# Antibody mutations at the interface with a DUF4160 protein

The target was a DUF4160 domain-containing protein from Pseudomonadota.

Target sequence: MPTIVKLGNIAIRMFANDHNPPHFHIVSGKQQMSVLLSDFSPLVGSMNRKSLAIALEWAAQNKGRLNDEWQRLNP

Starting antibody Fv, with heavy (HC) and light (LC) chains each numbered sequentially: VH: QVQLVQSGAEMKKPGASVKVSCKASGYDLFFQIIHWVRQAPGQGLEWMGWIYILIGMTNYAQKFQDWVTMTRDTSINTAYMELRLRSDDTAVYYCARYKRLGGTRVLADWGQGTLVTVSS VL: DIQMTQSPSFLSASVGDRVTITCRASQGIGKSLAWYQQKPGKAPKLLIYAASSLNRGVPSRFGGSGSGTEFTLTISSLQPEDFATYYCQQNISLPLTFGPGTKVEIK

Predicted starting complex, target first:
Amino acid sequence: MPTIVKLGNIAIRMFANDHNPPHFHIVSGKQQMSVLLSDFSPLVGSMNRKSLAIALEWAAQNKGRLNDEWQRLNP
Amino acid sequence: QVQLVQSGAEMKKPGASVKVSCKASGYDLFFQIIHWVRQAPGQGLEWMGWIYILIGMTNYAQKFQDWVTMTRDTSINTAYMELRLRSDDTAVYYCARYKRLGGTRVLADWGQGTLVTVSS
Amino acid sequence: DIQMTQSPSFLSASVGDRVTITCRASQGIGKSLAWYQQKPGKAPKLLIYAASSLNRGVPSRFGGSGSGTEFTLTISSLQPEDFATYYCQQNISLPLTFGPGTKVEIK
Repeated sequence: MPTIVKLGNIAIRMFANDHNPPHFHIVSGKQQMSVLLSDFSPLVGSMNRKSLAIALEWAAQNKGRLNDEWQRLNP
Repeated sequence: QVQLVQSGAEMKKPGASVKVSCKASGYDLFFQIIHWVRQAPGQGLEWMGWIYILIGMTNYAQKFQDWVTMTRDTSINTAYMELRLRSDDTAVYYCARYKRLGGTRVLADWGQGTLVTVSS
Repeated sequence: DIQMTQSPSFLSASVGDRVTITCRASQGIGKSLAWYQQKPGKAPKLLIYAASSLNRGVPSRFGGSGSGTEFTLTISSLQPEDFATYYCQQNISLPLTFGPGTKVEIK
């Protein structure tokens, strides 16, 4: 299971052979949240405000890389 | 009850700007995506764009890309839509809260609307 | 962009009538369709999501059906409070697009 990036204690991860629609996971300590690639809306889980903002600000600047990685892991 | 309350009606001339506010009561906008939709008098509904309140990220309909700015102030639980006005921009402007229901994207709660009248 | 159309544009009906409104999408949208009711001077109100699911608090006389490109809204026995304009909306892709509306008036 690849970690796409680490942002201090926050990890952004993406699974291979996963279900649509395209999504990624934010992990911070014991908290985990999945979000849609298309609009970053939360799907499952919970995340504190600060960690979520950090992760989504990175994701907004790296949306092309996340889309490419989804395609590579979920052909 | 969740409620979105918008600022009052405005009368403007072409070339002026208007800034419409949308204040949430009964919940925090922090995790919300707010959409803006307008309706010209006697006409249908036209989607303008959305703002993800947490990070200020926006997505504008191409028609409005150079004319609209959506912002927020989380300290007062308020979203804003600012539009540089043209003569054909007379409409009621609505804010609406995005929600996922049944795996689809819906506009679940709407503000009461703000009439913006543009006259020369 | 996905274009939405509705028919009829306007209908006149009596209390107790069965009303059917149709909506077409210019390309397949699965079941990613919502119906909104709007009364004069009021904001739209969500009635139906995912083509056929009633929103909370919506009377059971409202029903939705369809998938792909063709959808219907049915009111099984029209009530006085149902005289309004009805809009369909696709929500599979941005920009979100609405049908032009169907105005239901008293006969």

All structures and outcomes described here are computational predictions, and none has been tested experimentally.

## CDR-H3 and its neighbours at the target loop

The first variant carried HC R105L, replacing a CDR-H3 arginine that only grazed target S38 and D39. The mutation was predicted to be helpful, and the variant became the template, the design on which subsequent mutations were made. The leucine had no stable target contact, so the interface offered no clear explanation.

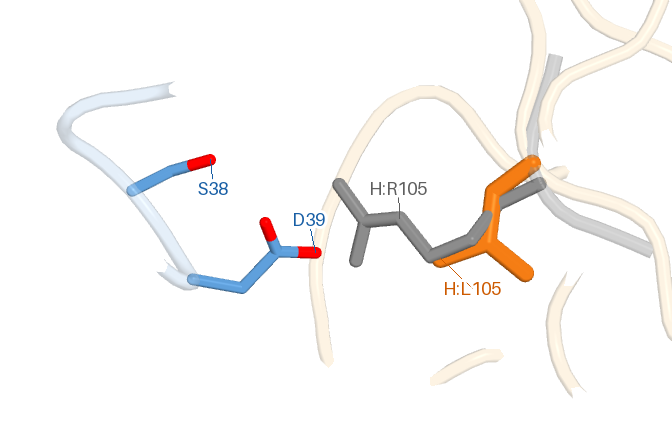
HC R105L near target S38 and D39, with the old side chain in gray, the new one in orange and target residues in blue. The close-ups each come from a single predicted structure, whose polar contacts are dashed; the description keeps to bonds found in a majority of the models.

HC I33N, L54A, Y98G and R100Y were introduced together. In the template, HC I33 in CDR-H1 lay against target D39 and S41, and HC L54 in CDR-H2 against target L52 and A53. In CDR-H3, HC Y98 hydrogen-bonded to target S41, while HC R100 rested on target L36 and L43. The predicted loss was large. No reliable complex was modelled, perhaps because so much packing was disturbed at once.

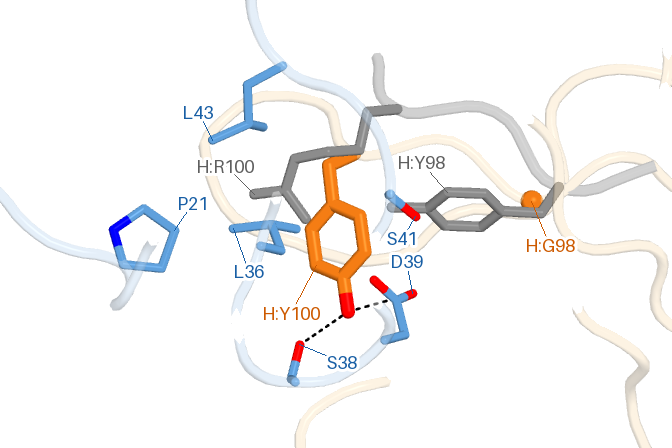
HC R100Y and Y98G with target L36, D39, S41 and L43.

HC Y98L alone replaced the tyrosine that both packed against and hydrogen-bonded to target S41. Its predicted effect was negative, and the antibody's placement became uncertain. Leucine has neither a ring nor a hydroxyl, and this template probably relied on one or both.

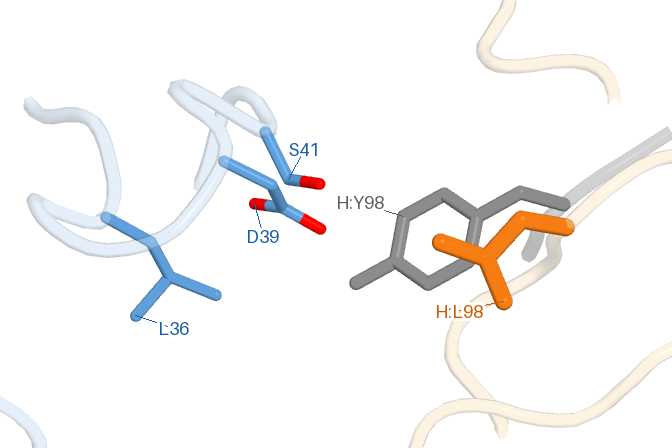
HC Y98L beside target L36, D39 and S41.

Another variant combined HC F31V, I55E, Y98Q and R100K. HC F31 in CDR-H1 had touched target L52, and HC I55 in CDR-H2 had touched target F40, L56 and E57. HC Y98 and R100 had met target S41 and target L36 and L43, respectively. The set was predicted to be very harmful and yielded no dependable structure. A glutamate among hydrophobic residues and near target E57 was one plausible cause, although no mutation was isolated.

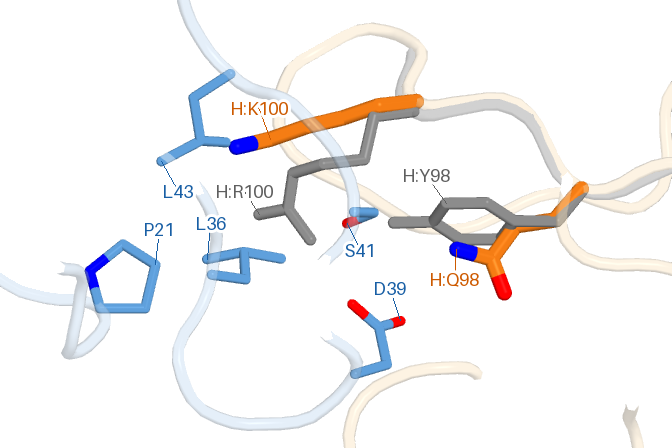
HC R100K and Y98Q, overlaid on the template's pose, with target L36, D39, S41 and L43.

## CDR-H1 and CDR-H2 between the loop and the helix

HC M57R altered a CDR-H2 methionine that lay on target F40. A large predicted loss followed, with the binding mode left unresolved. Methionine can mould itself to an aromatic ring, whereas arginine may have brought a charge that was costly to bury there.

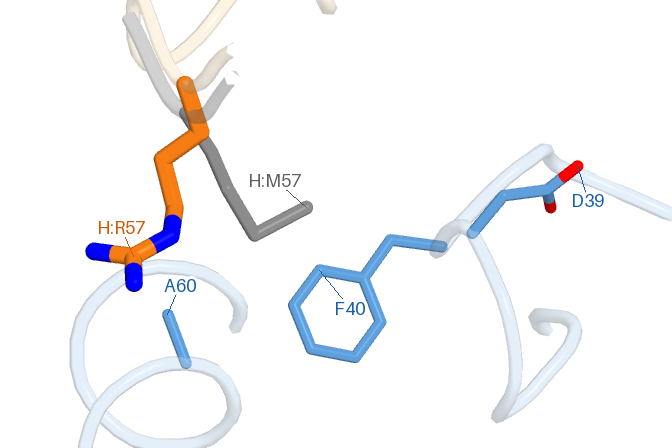
HC M57R with target D39, F40 and A60.

HC I33L exchanged the isoleucine against target D39 and S41 for its isomer. The mutation was predicted to be harmless but brought no advantage, so the template was unchanged. Leucine met the same residues, suggesting that the position of the branch mattered little.

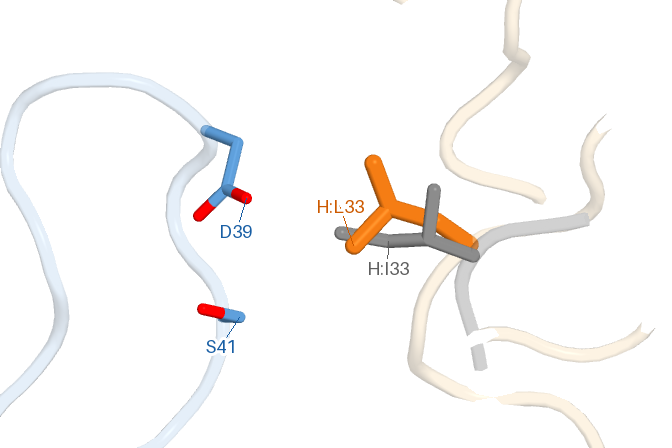
HC I33L next to target D39 and S41.

HC L54F enlarged the side chain facing L52 and A53 on the target helix. The predicted effect was positive, and the mutation was carried forward. The phenylalanine lay against target A53 and E57, while HC F31 gained target A53 and L56 and HC M57 reached target D39. Broader coverage of the helix may have outweighed the loss of HC Y52's hydrogen bond to the target F40 backbone and of HC I55's contact with target E57.

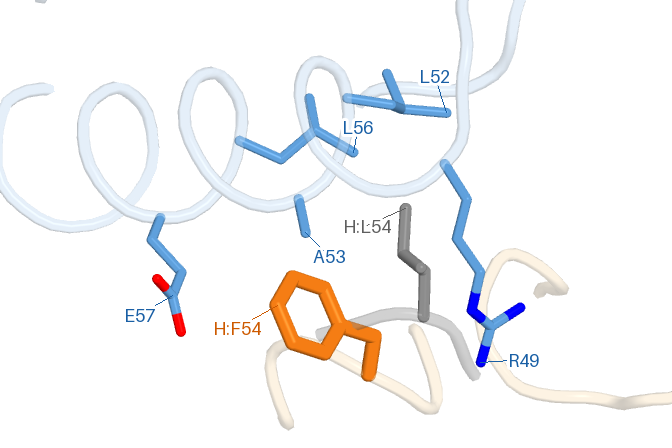
HC L54F with target L52, A53, L56 and E57.

HC I33N, Y52Q and R100K were then combined. HC I33 had rested on target D39, HC Y52 in CDR-H2 had covered target F40 and L56, and HC R100 had only skimmed target L36, S41 and L43. The result was a predicted gain, and all three entered the template.

The asparagine hydrogen-bonded to target S41 and to the backbone and side chain of target D39. The lysine lay along target L43 and bonded to its backbone, while the glutamine touched the target only lightly. HC F54 and I55 extended their helix contacts, and HC Y98 lost its hold on target S41. Polar partners probably suited the loop's exposed polar groups, although the credit could not be divided.

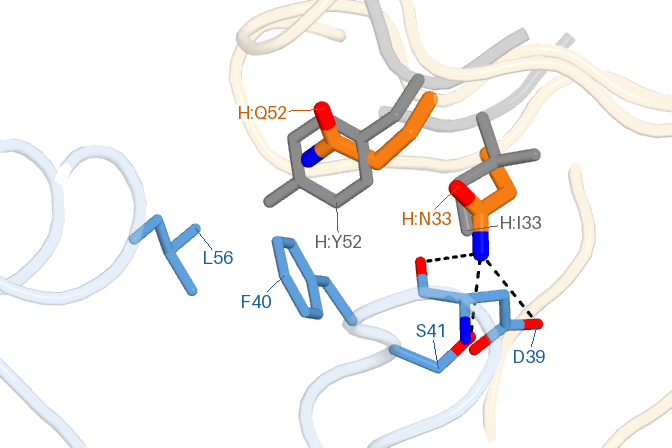
HC I33N and Y52Q with target D39, F40, S41 and L56.

## The helix face from target R49 to A60

HC F31A and L105P came next. By this stage HC F31 spanned target R49, L52, A53 and L56, and HC L105 had settled against target S41. The pair was predicted to be strongly harmful, and no credible complex emerged. Alanine would have uncovered much of the helix, and proline could have distorted CDR-H3.

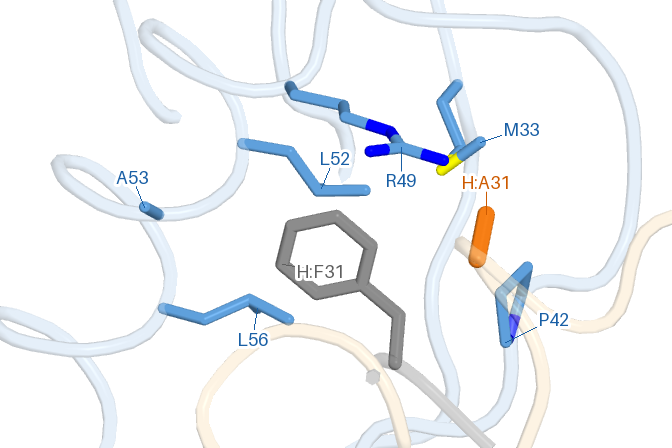
HC F31A with target R49, L52, A53 and L56.

A broader variant carried HC D28Y, F31D, W50K and I55F. HC D28 in CDR-H1 had formed a salt bridge with target R49, close to HC F31 on the helix. HC W50 in CDR-H2 had lain against target S38 and D39, and HC I55 against target F40, L56, E57 and A60. The predicted effect was strongly negative, with no trustworthy placement. Removing the salt bridge, or exchanging aromatic rings for charges, could have contributed.

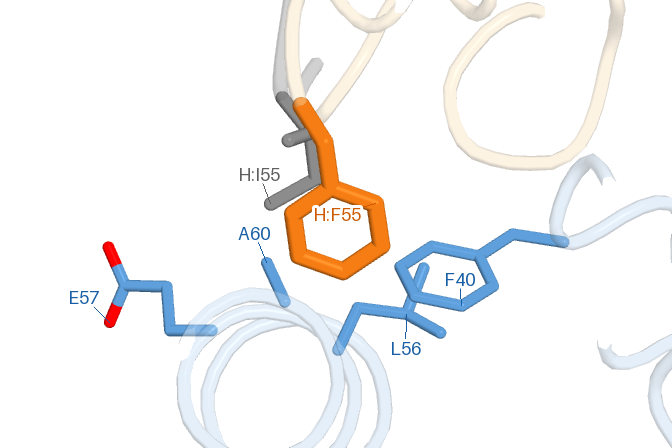
HC I55F, overlaid on the template's pose, with target F40, L56, E57 and A60.

HC F31Y added a hydroxyl to the ring on the helix, while the accompanying HC L105I reshaped the side chain against target S41. Together they produced a large predicted loss. The complex could not be modelled with confidence, leaving it unclear which mutation was responsible.

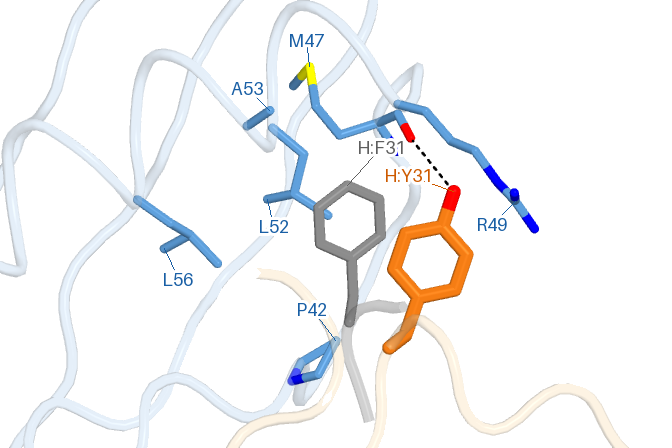
HC F31Y with target M47, R49, L52, A53 and L56.

HC F54S removed the ring that covered target A53, L56 and E57. It was predicted to be harmful. Serine only brushed target L52 and L56. HC F31 also lost target A53 and L56, and HC N33 no longer packed against target D39, although HC F30 gained target L52. The two phenylalanines at HC 31 and 54 may have supported each other on the helix.

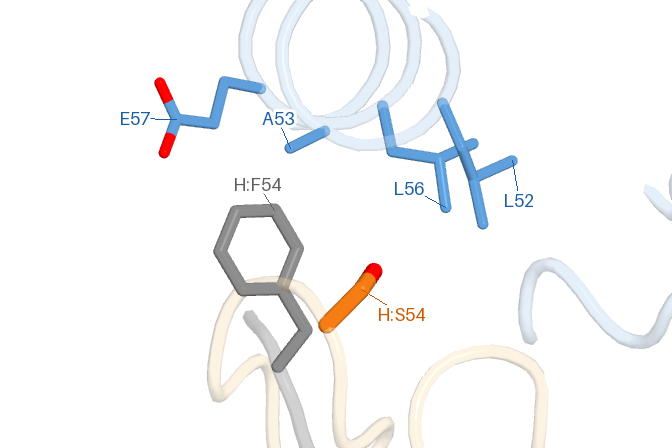
HC F54S with target L52, A53, L56 and E57.

HC F31Y was next made alone, again changing the ring on target R49, L52, A53 and L56. The predicted effect was sharply negative, and the binding mode was again uncertain. The hydroxyl alone was therefore enough to upset this template, possibly because the surrounding packing left it no room or bonding partner.

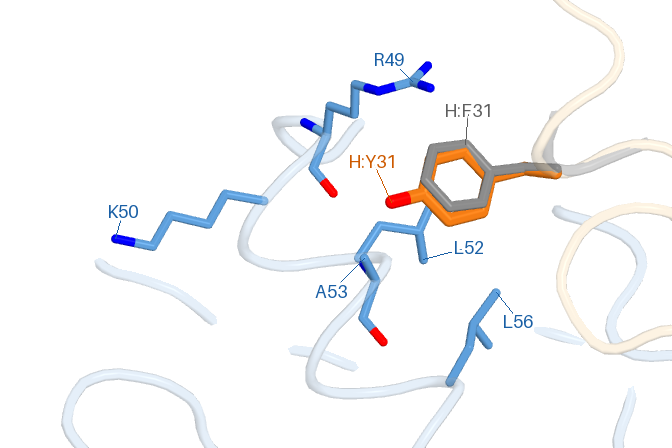
HC F31Y, overlaid on the template's pose, with target R49, L52, A53 and L56.

The following variant joined HC F31Y to HC I34M, F54A and K99T. HC F31 and F54 had shared the helix face, whereas HC I34 in CDR-H1 and HC K99 in CDR-H3 had no lasting target contact. This combination was predicted to be helpful and became the template.

The tyrosine now hydrogen-bonded to the backbone of target M47 and R49 and lay against target R49 and L52. HC A54 just reached target L56, and HC M34 and T99 stayed out of contact. HC F30 gained target L52, while of HC N33's contacts only the bond to the target D39 backbone remained. Shrinking HC 54 may have let the tyrosine shift toward its backbone partners, but indirect effects of the other two mutations could not be excluded.

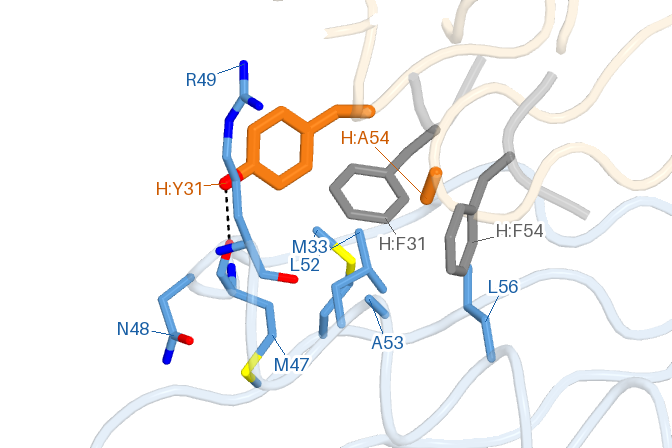
HC F31Y and F54A with target M47, R49, L52, A53 and L56.

## Target R49 and the loop around D39

HC D28H, W50A and Y98F changed, respectively, the salt bridge to target R49, the tryptophan on target D39, and a tyrosine now only marginally touching target D39 and S41. The predicted loss was large. Histidine still packed against and hydrogen-bonded to target R49, but the alanine made no stable contact and the phenylalanine remained peripheral. HC Y31 lost its bond to the target R49 backbone. Giving up the charge pair and the tryptophan's surface probably outweighed new contacts from HC N33 and M57.

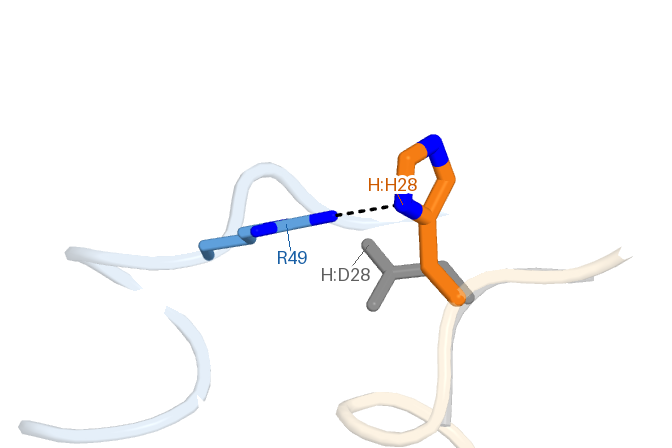
HC D28H facing target R49.

HC Q52N, M57L, Y98D and K100R were made together. HC Q52 had lightly touched target D39, F40 and L56, and HC M57 had rested on target F40. HC Y98 had grazed target D39 and S41, while HC K100 had bonded to the target L43 backbone. The predicted effect was negative. The asparagine and leucine kept similar contacts, but the aspartate sat near the like charge of target D39. The arginine left target L43 for target L36 and a salt bridge with target D39, and HC L105 lost target S41. Repulsion and the missing backbone bond were plausible causes.

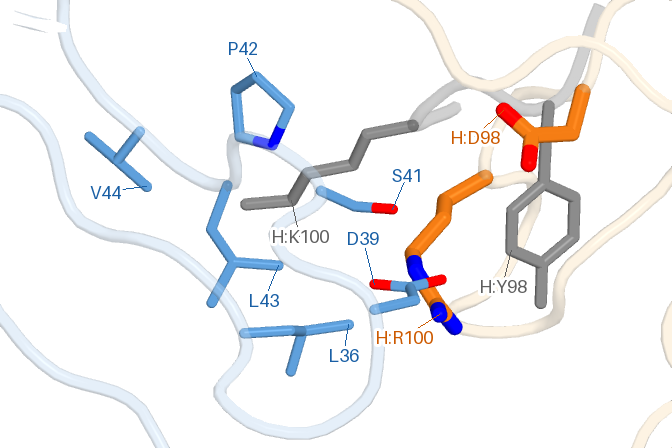
HC K100R and Y98D with target L36, D39, S41 and L43.

HC Q32H and G103D altered a CDR-H1 glutamine that skimmed target P42 and a CDR-H3 glycine with no steady contact. The pair gave a predicted gain and was retained. Neither new residue engaged the target consistently, so the contacts did not explain the result.

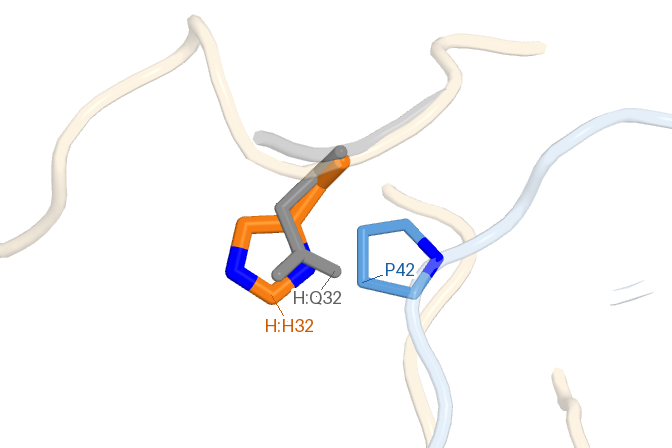
HC Q32H near target P42.

## The resulting interface

That last variant was the best overall, with a confidently modelled interface and a large predicted gain over the start. It carried HC F31Y, Q32H, I33N, I34M, Y52Q, F54A in place of the original leucine, K99T, R100K, G103D and R105L. The LC was unchanged.

Final sequence: VH: QVQLVQSGAEMKKPGASVKVSCKASGYDLFYHNMHWVRQAPGQGLEWMGWIQIAIGMTNYAQKFQDWVTMTRDTSINTAYMELRLRSDDTAVYYCARYTKLGDTLVLADWGQGTLVTVSS VL: DIQMTQSPSFLSASVGDRVTITCRASQGIGKSLAWYQQKPGKAPKLLIYAASSLNRGVPSRFGGSGSGTEFTLTISSLQPEDFATYYCQQNISLPLTFGPGTKVEIK

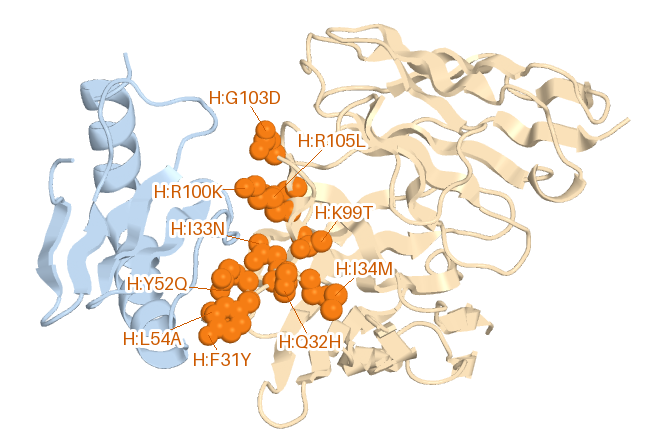
The whole final complex, with the target in pale blue, the antibody in pale orange and side chains that differ from the start as orange spheres.

On the target helix, the predictions favored an acidic residue at HC 28 opposite target R49 and aromatic rings at HC 30 and 31 over target R49 and L52. HC 31 and 54 appeared to be coupled: phenylalanine at both was favored, whereas tyrosine at HC 31 was favored only in a combination that included alanine at HC 54. Hydrophobic HC I55 and M57 covered target F40, with HC I55 extending to target A53, L56 and E57.

Along the target loop, the predictions favored polar side chains able to reach the backbone: HC N33 at target D39, HC Q52 at target F40 and HC K100 at target L43. HC W50 and L105 supplied packing against target D39 and S41. The predictions argued against arginine at HC 57 and against removing HC Y98 while it held target S41. Less certainly, because these mutations came in groups, they also disfavored small or charged residues at HC 31 and 50, loss of the HC 28 salt bridge, and acidic residues at HC 55 or 98.